Engineer: What is the target, and where is the site?

Analyst: It is the chaperone NapD from Pectobacterium. The site is a face of strands, with a hydrophobic middle and several charged residues around it.

Engineer: The target sequence is MSTVWHVCSVVVHVKTERMAAVSDVLEKLPNVEVAASDSDTGKMAVVLESDSEDTLLKHIASIRELAGVLAVSLVYHQLDEQSQGEEIP

The starting design, a 73-residue minibinder, is SEEAERFFTRLFNRMINRLMEELRARGGPSLREIVRVALAKAFRVLQAGLSPEEMARELEEVRREVLREILSQ

Predicted starting complex, target first:
């Protein structure tokens, strides 16, 4: 079995005046991408991946602590099937 | 809205599973890419305050949009 990748997505609710700053921080994080955002509602859809669930949980916790972040809700979490189906030397 | 988020989450997860099965043929995209494209398109559904039936219809349209975008490449 090869390394197993975890993929998850969260909805981040931010104070609207903080969205640009939070987005800038998120876009600089490795393996984190803002898939969509709505400045009227202060909500951001974010995709994260890692080779460990612990790392994902730590990133989510860090996002929750950013100034202006009101909530972070988990929407999706699964293993990447491609890594489960093959051995990688 | 918590109830709506839970319902959205259930439908979104089901949609991703279907997309993985439909796109896993030789050369299919990674789970990360499917989730990114699907989430970007489904974001409006999450925020629209739809009934469960309306949400299911909108997410079925999202699934078709994702297939169209990925398979057209």
């Amino acid at each position: 079995m090869s390394t197993v990748w975890h993929v998850c997505s969260v909805v981040v609710h931010v104070k609207t005046e903080r969205m640009a700053a939070v987005s800038d921080v998120l876009e600089k994080l490795p393996n984190v991408e803002v898939a969509a955002s709505d400045s009227d509602t202060g909500k951001m859809a974010v995709v994260l991946e890692s080779d460990s669930e612990d790392t994902l949980l730590k990133h989510i916790a860090s996002i929750r602590e950013l100034a202006g972040v009101l909530a972070v809700s988990l929407v999706y979490h699964q293993l990447d099937e491609q890594s489960q189906g093959e051995e990688i030397p | 809205s918590e109830e709506a988020e839970r319902f959205f989450t259930r439908l979104f997860n089901r949609m991703i599973n279907r997309l993985m099965e439909e796109l896993r043929a030789r050369g299919g995209p990674s789970l990360r890419e499917i989730v990114r494209v699907a989430l970007a398109k489904a974001f409006r559904v999450l925020q629209a305050g739809l009934s469960p039936e309306e949400m299911a219809r909108e997410l079925e349209e999202v699934r078709r949009e994702v297939l169209r975008e990925i398979l057209s490449q």

How do they meet?

Analyst: The structures and binding effects described here are all computational predictions, not measurements. Binder helix 1 lies against target V75 and Y76, while helix 2 runs from target V7 past A45 to D38. Each trial modifies the best design so far, the incumbent, and is compared with it.

Engineer: The first trial combines I16Y and L39M. Binder I16 touches target Y76, and binder L39 touches target A45.

Analyst: The pair is predicted to weaken binding. The tyrosine keeps the Y76 contact and the methionine adds target S9 and V75, but binder L31 loses Y76. The bulkier ring may crowd that area, though either mutation could be responsible.

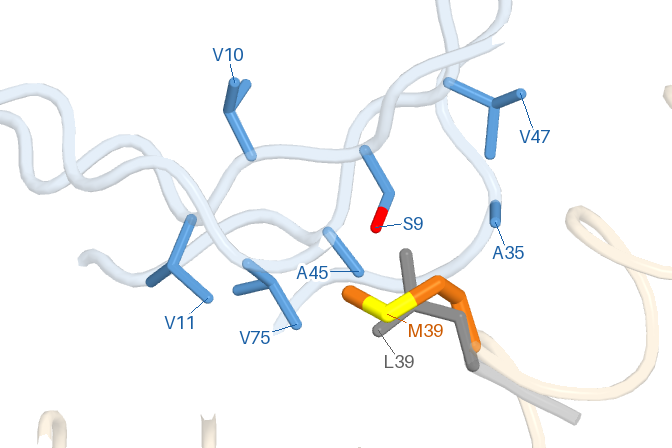
L39M near target S9, A45 and V75, with the old side chain gray, the new one orange and target residues blue. Only one of the repeated predictions is pictured each time, with dashes for its possible hydrogen bonds; the discussion ignores those that don't recur across predictions.

Engineer: What about L31P? That leucine, early in helix 2, meets target V7, Y76, Q78 and D80.

Analyst: Predicted binding is about the same. Proline only grazes V7 and Q78, and binder F12 loses target V75. The contacts don't explain this tolerance, though proline often fits at the start of a helix.

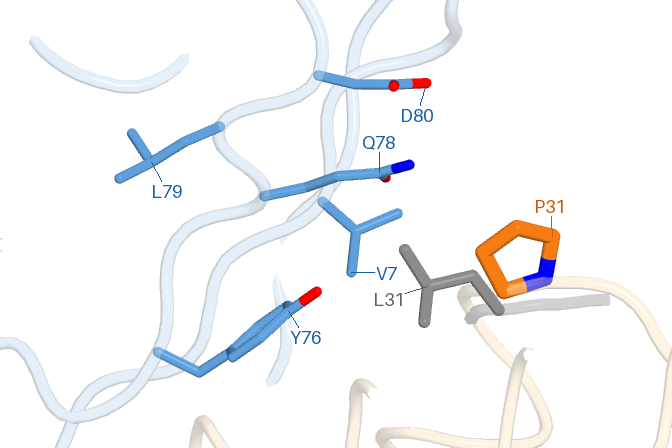
L31P with target V7, Y76, Q78 and D80.

Engineer: Binder F12 rests against target V75 and Y76. How does F12W do?

Analyst: It underperforms in silico. Tryptophan keeps only Y76, binder T9 loses V75, and binder N13 loses its hydrogen bond to the V75 backbone. The larger ring probably nudges helix 1 off that strand.

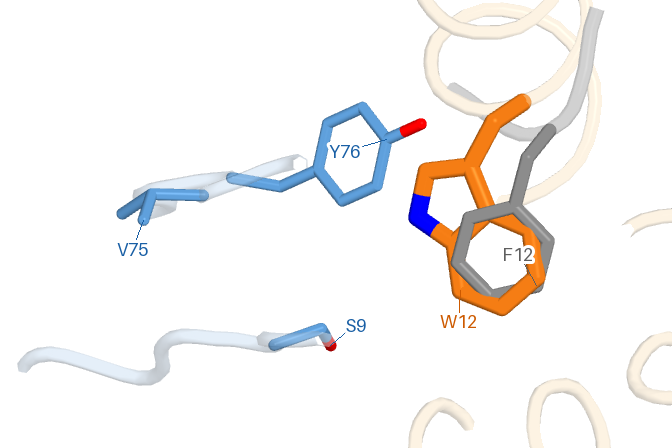
F12W with target S9, V75 and Y76.

Engineer: And F12Q with L31V, changing both the ring on target V75 and Y76 and the leucine beside target V7, Y76, Q78 and D80?

Analyst: That is a far poorer predicted binder. Glutamine merely brushes V75, valine retains only V7 and D80, and binder L46 loses target V11. A new hydrogen bond from binder N17 to Y76 does not rescue it. Since position 31 tolerates proline, I suspect the lost aromatic packing, but the mutations aren't separated.

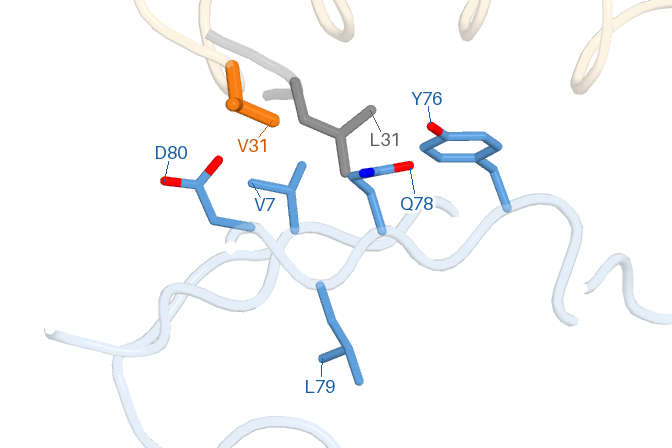
L31V with target V7, Y76, Q78 and D80.

Engineer: Binder A40 sits against target A35. What does A40V do?

Analyst: It makes little difference in silico. Valine touches the same alanine, so the extra bulk apparently fits without finding another partner.

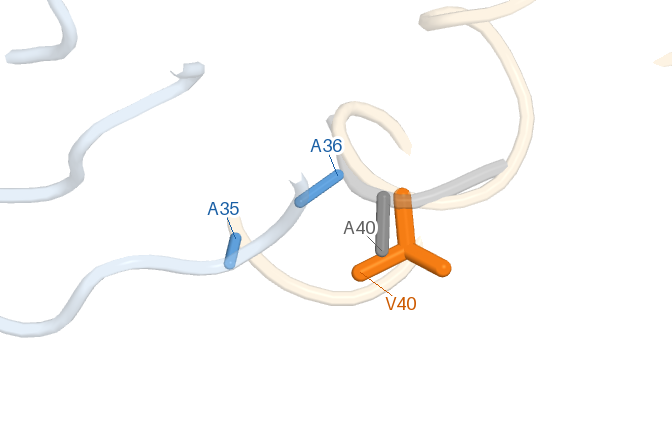
A40V with target A35 and A36.

Engineer: Next is L39F with F43M. Binder L39 contacts target A45, and binder F43 covers target A36 through D38 and K43 through A45.

Analyst: The design performs on a par with the incumbent in silico. The new phenylalanine spreads over target S9 through V11, A45 and V75. The methionine keeps only A36, K43 and A45, and binder Q47 loses its hydrogen bond to D38. Gains at one position may offset losses at the other.

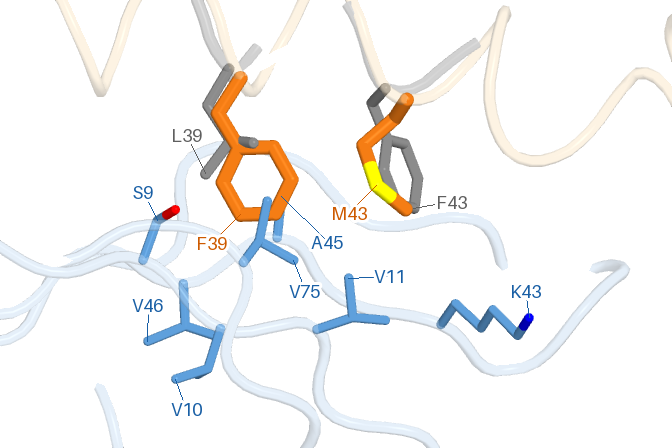
L39F and F43M with target S9, V11, K43, A45 and V75.

Engineer: What of P29G? Binder P29 lies in the loop between the helices and makes no lasting target contact.

Analyst: It is predicted to weaken binding. Glycine makes no lasting contact either, and binder L31 loses target Y76. Its unusual flexibility may loosen the loop that positions helix 2.

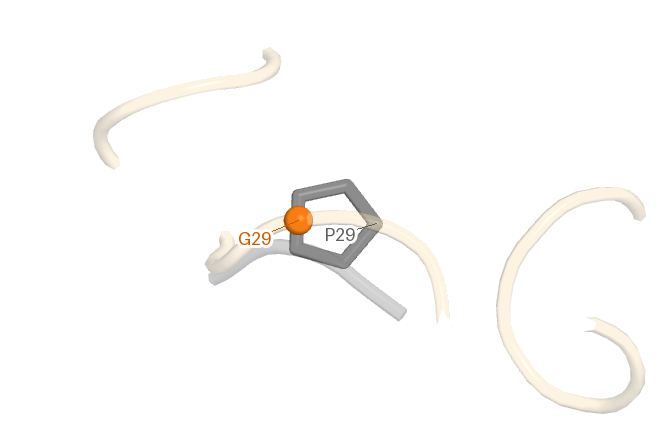
P29G, with no target residue close enough to be drawn.

Engineer: Then R32L with L46G. Binder R32 touches target V7 and E49 and forms salt bridges with E33 and E49. Binder L46 touches target V11.

Analyst: This pair underperforms badly in silico. The new leucine meets target V7, V47 and E49 without salt bridges. Glycine leaves V11, which binder F43 now touches, and binder Q47 loses its hydrogen bonds to target D38 and T41. Glycine may destabilize this part of the helix, but the trial cannot apportion the blame.

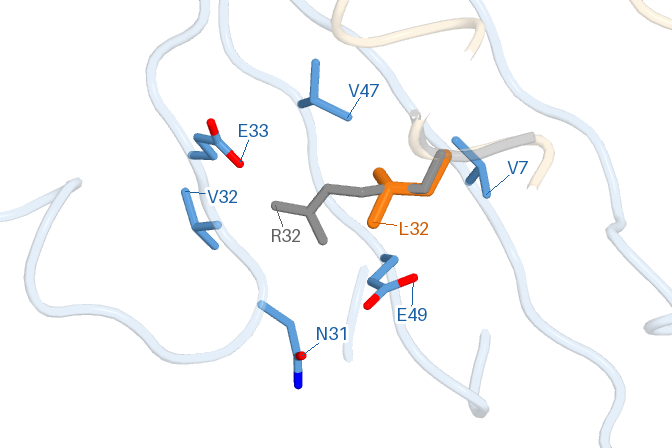
R32L with target V7, E33, V47 and E49.

Engineer: Binder E5, in helix 1, only skims target K43 and S73. How about E5M?

Analyst: It is predicted to strengthen binding and becomes the incumbent. Methionine settles against target V11 and S73, and binder R24 gains contact with target Q82. A flexible, nonpolar side chain probably covers the valine better than a charged one can.

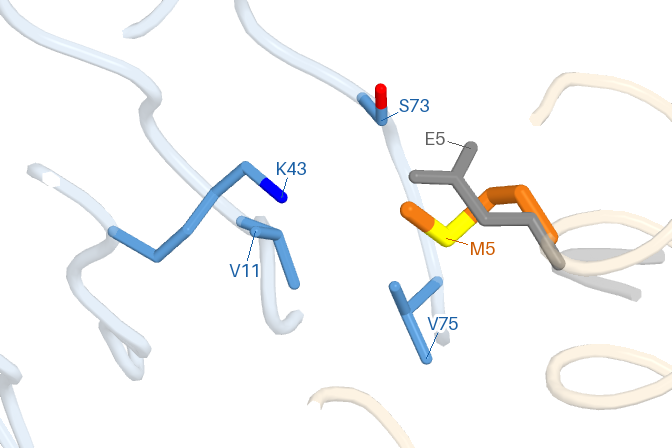
E5M with target V11, K43, S73 and V75.

Engineer: With M5 in place, what does R32A do? The arginine still contacts target V7 and has its salt bridges to target E33 and E49.

Analyst: The result is a better predicted binder, so R32A is carried forward. Alanine stays against V7 and E49, while binder R36 loses its packing against E33 but keeps that salt bridge. The contacts don't account for the gain; perhaps a small helix-forming residue sits more easily here. The bridges from position 32 look dispensable, which casts more suspicion on L46G in the earlier pair.

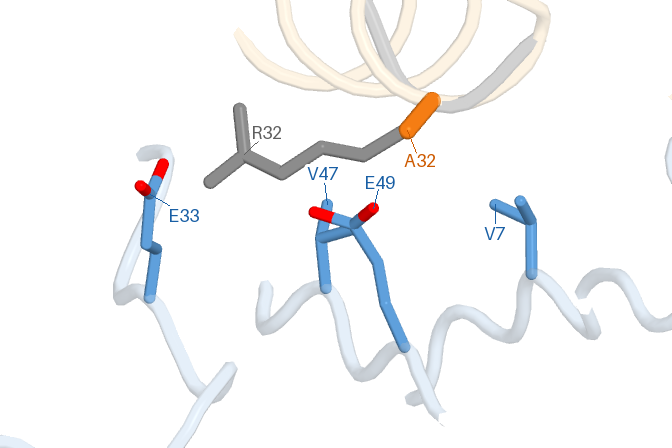
R32A with target V7, E33, V47 and E49.

Engineer: Now L39E, at the binder leucine over target A45?

Analyst: Binding is predicted to weaken sharply. Glutamate keeps A45 and forms a hydrogen bond with target S9, but that is probably poor compensation for burying a charge in a largely hydrophobic patch.

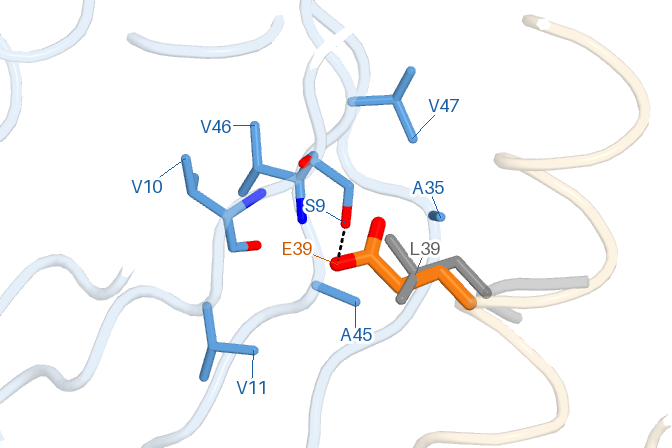
L39E with target S9, V11, A45 and V47.

Engineer: What about I16M with R36K? Binder I16 lies against target Y76, and binder R36 has its salt bridge to target E33.

Analyst: Together they outperform the incumbent in silico and replace it. Methionine keeps Y76. Lysine lies along target E33 and V47 and bridges to both E33 and E49, restoring a partner that E49 loses with R32A. That could explain the gain, though neither mutation is tested alone. Binder V35 also reaches V47, but it does so in several poorer designs too.

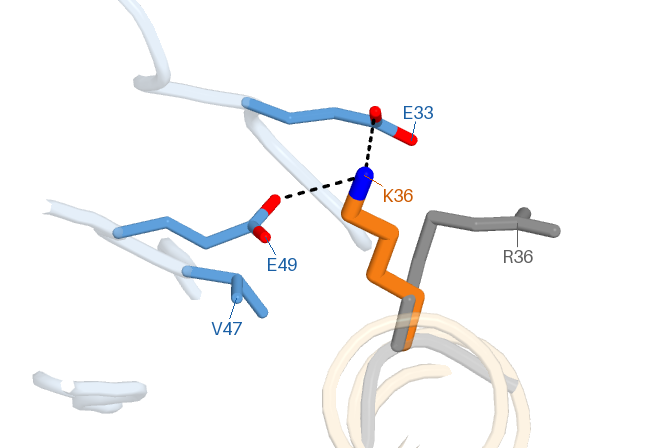
R36K with target E33, V47 and E49.

Engineer: Back in the binder's loop, P29 still has no persistent target contact. What does P29N do?

Analyst: Predicted binding is essentially unchanged, and asparagine also stays clear of the target. Proline is therefore not required. Asparagine may restrain the loop enough where glycine does not, although those trials start from different incumbents.

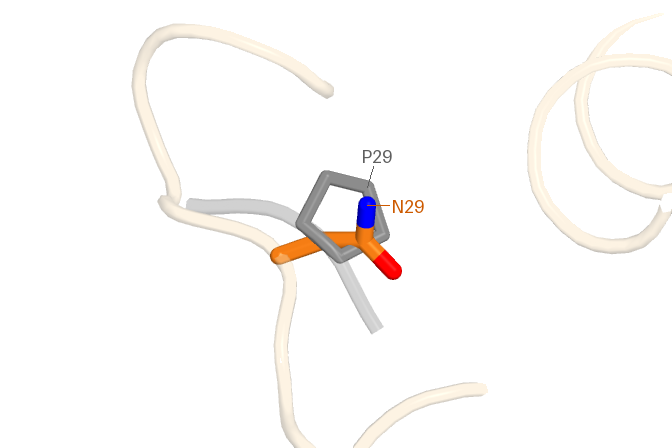
P29N, with no target residue near enough to be shown.

Engineer: Binder Q47 forms hydrogen bonds with target D38 and T41 and leans on target K43. And Q47E?

Analyst: It is level with the incumbent in silico. Glutamate keeps the T41 hydrogen bond and gains a salt bridge to K43, but puts a negative charge beside D38. Attraction and repulsion plausibly cancel. Binder N13 also loses contact with target Y76.

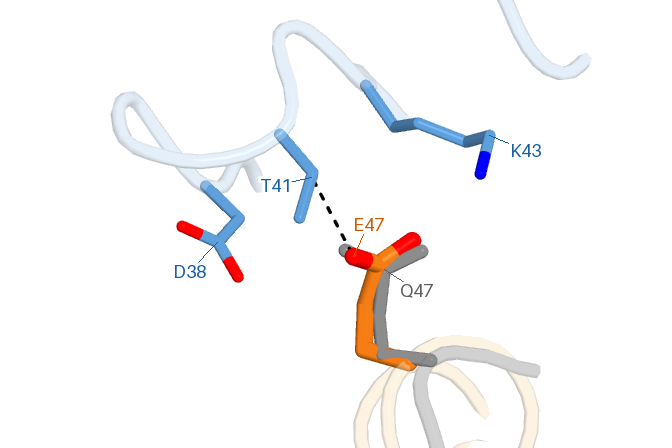
Q47E with target D38, T41 and K43.

Engineer: Binder M20, in helix 1, has no regular partner on the target. How does M20R fare?

Analyst: It is neither a better nor a poorer predicted binder. Arginine forms a hydrogen bond with the backbone of target L79, but at the rim, competition from water probably leaves that bond worth little.

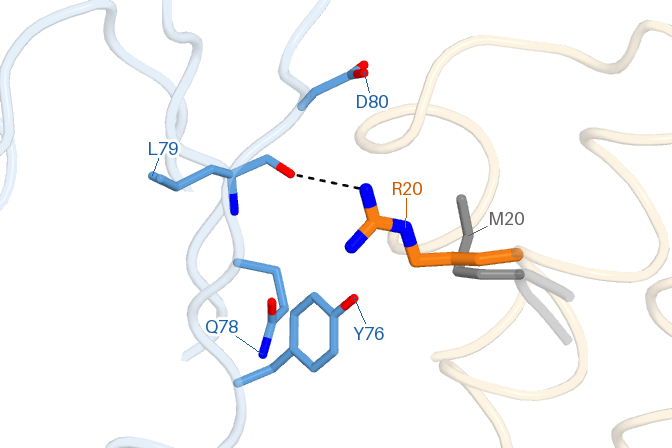
M20R with target Y76, Q78, L79 and D80.

Engineer: What if P29N and Q47E come together, changing the noncontacting loop proline and the glutamine beside target D38, T41 and K43?

Analyst: Predicted binding again holds steady. Asparagine stays off the target, and glutamate makes the same trade between K43 and D38. The mutations appear to act independently, and neither is kept.

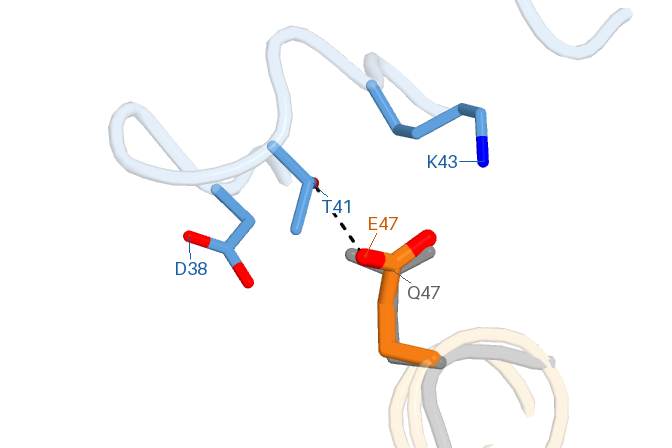
Q47E in the combined trial, with target D38, T41 and K43.

Engineer: Which design is best overall?

Analyst: The one carrying E5M, I16M, R32A and R36K. It is a far better predicted binder than the start, and its modelled interface is confident. Its sequence is SEEAMRFFTRLFNRMMNRLMEELRARGGPSLAEIVKVALAKAFRVLQAGLSPEEMARELEEVRREVLREILSQ

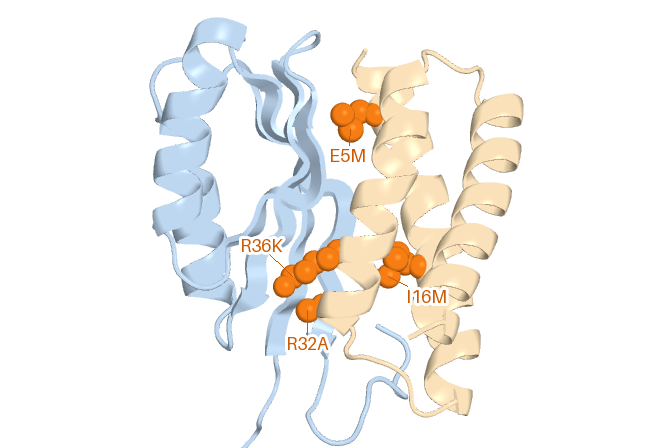
The final complex, with the target pale blue, the binder pale orange and the side chains that differ from the start as orange spheres.

Engineer: So what does this target want from a binder?

Analyst: The predictions favor nonpolar cover across the strands. On helix 1, that means binder F8, T9, F12 and M16 along target V75 and Y76, with N13 bonding to the V75 backbone and methionine at position 5 reaching target V11. On helix 2, it means binder V35 over target V7, V47 and Y76, a hydrophobic residue at 39 and F43 over target A45, and L46 against V11.

At the edges, they favor alanine over arginine at binder position 32 and a design with lysine at 36, facing target E33 and E49. Glutamine or glutamate at 47 serves for bonding to target T41. Binder positions 20, 31 and 40 each tolerate some change.

They disfavor a buried negative charge at binder position 39, tryptophan at 12 and glycine at 29. On the less certain evidence of paired mutations, they also argue against glutamine at 12, tyrosine at 16 and glycine at 46.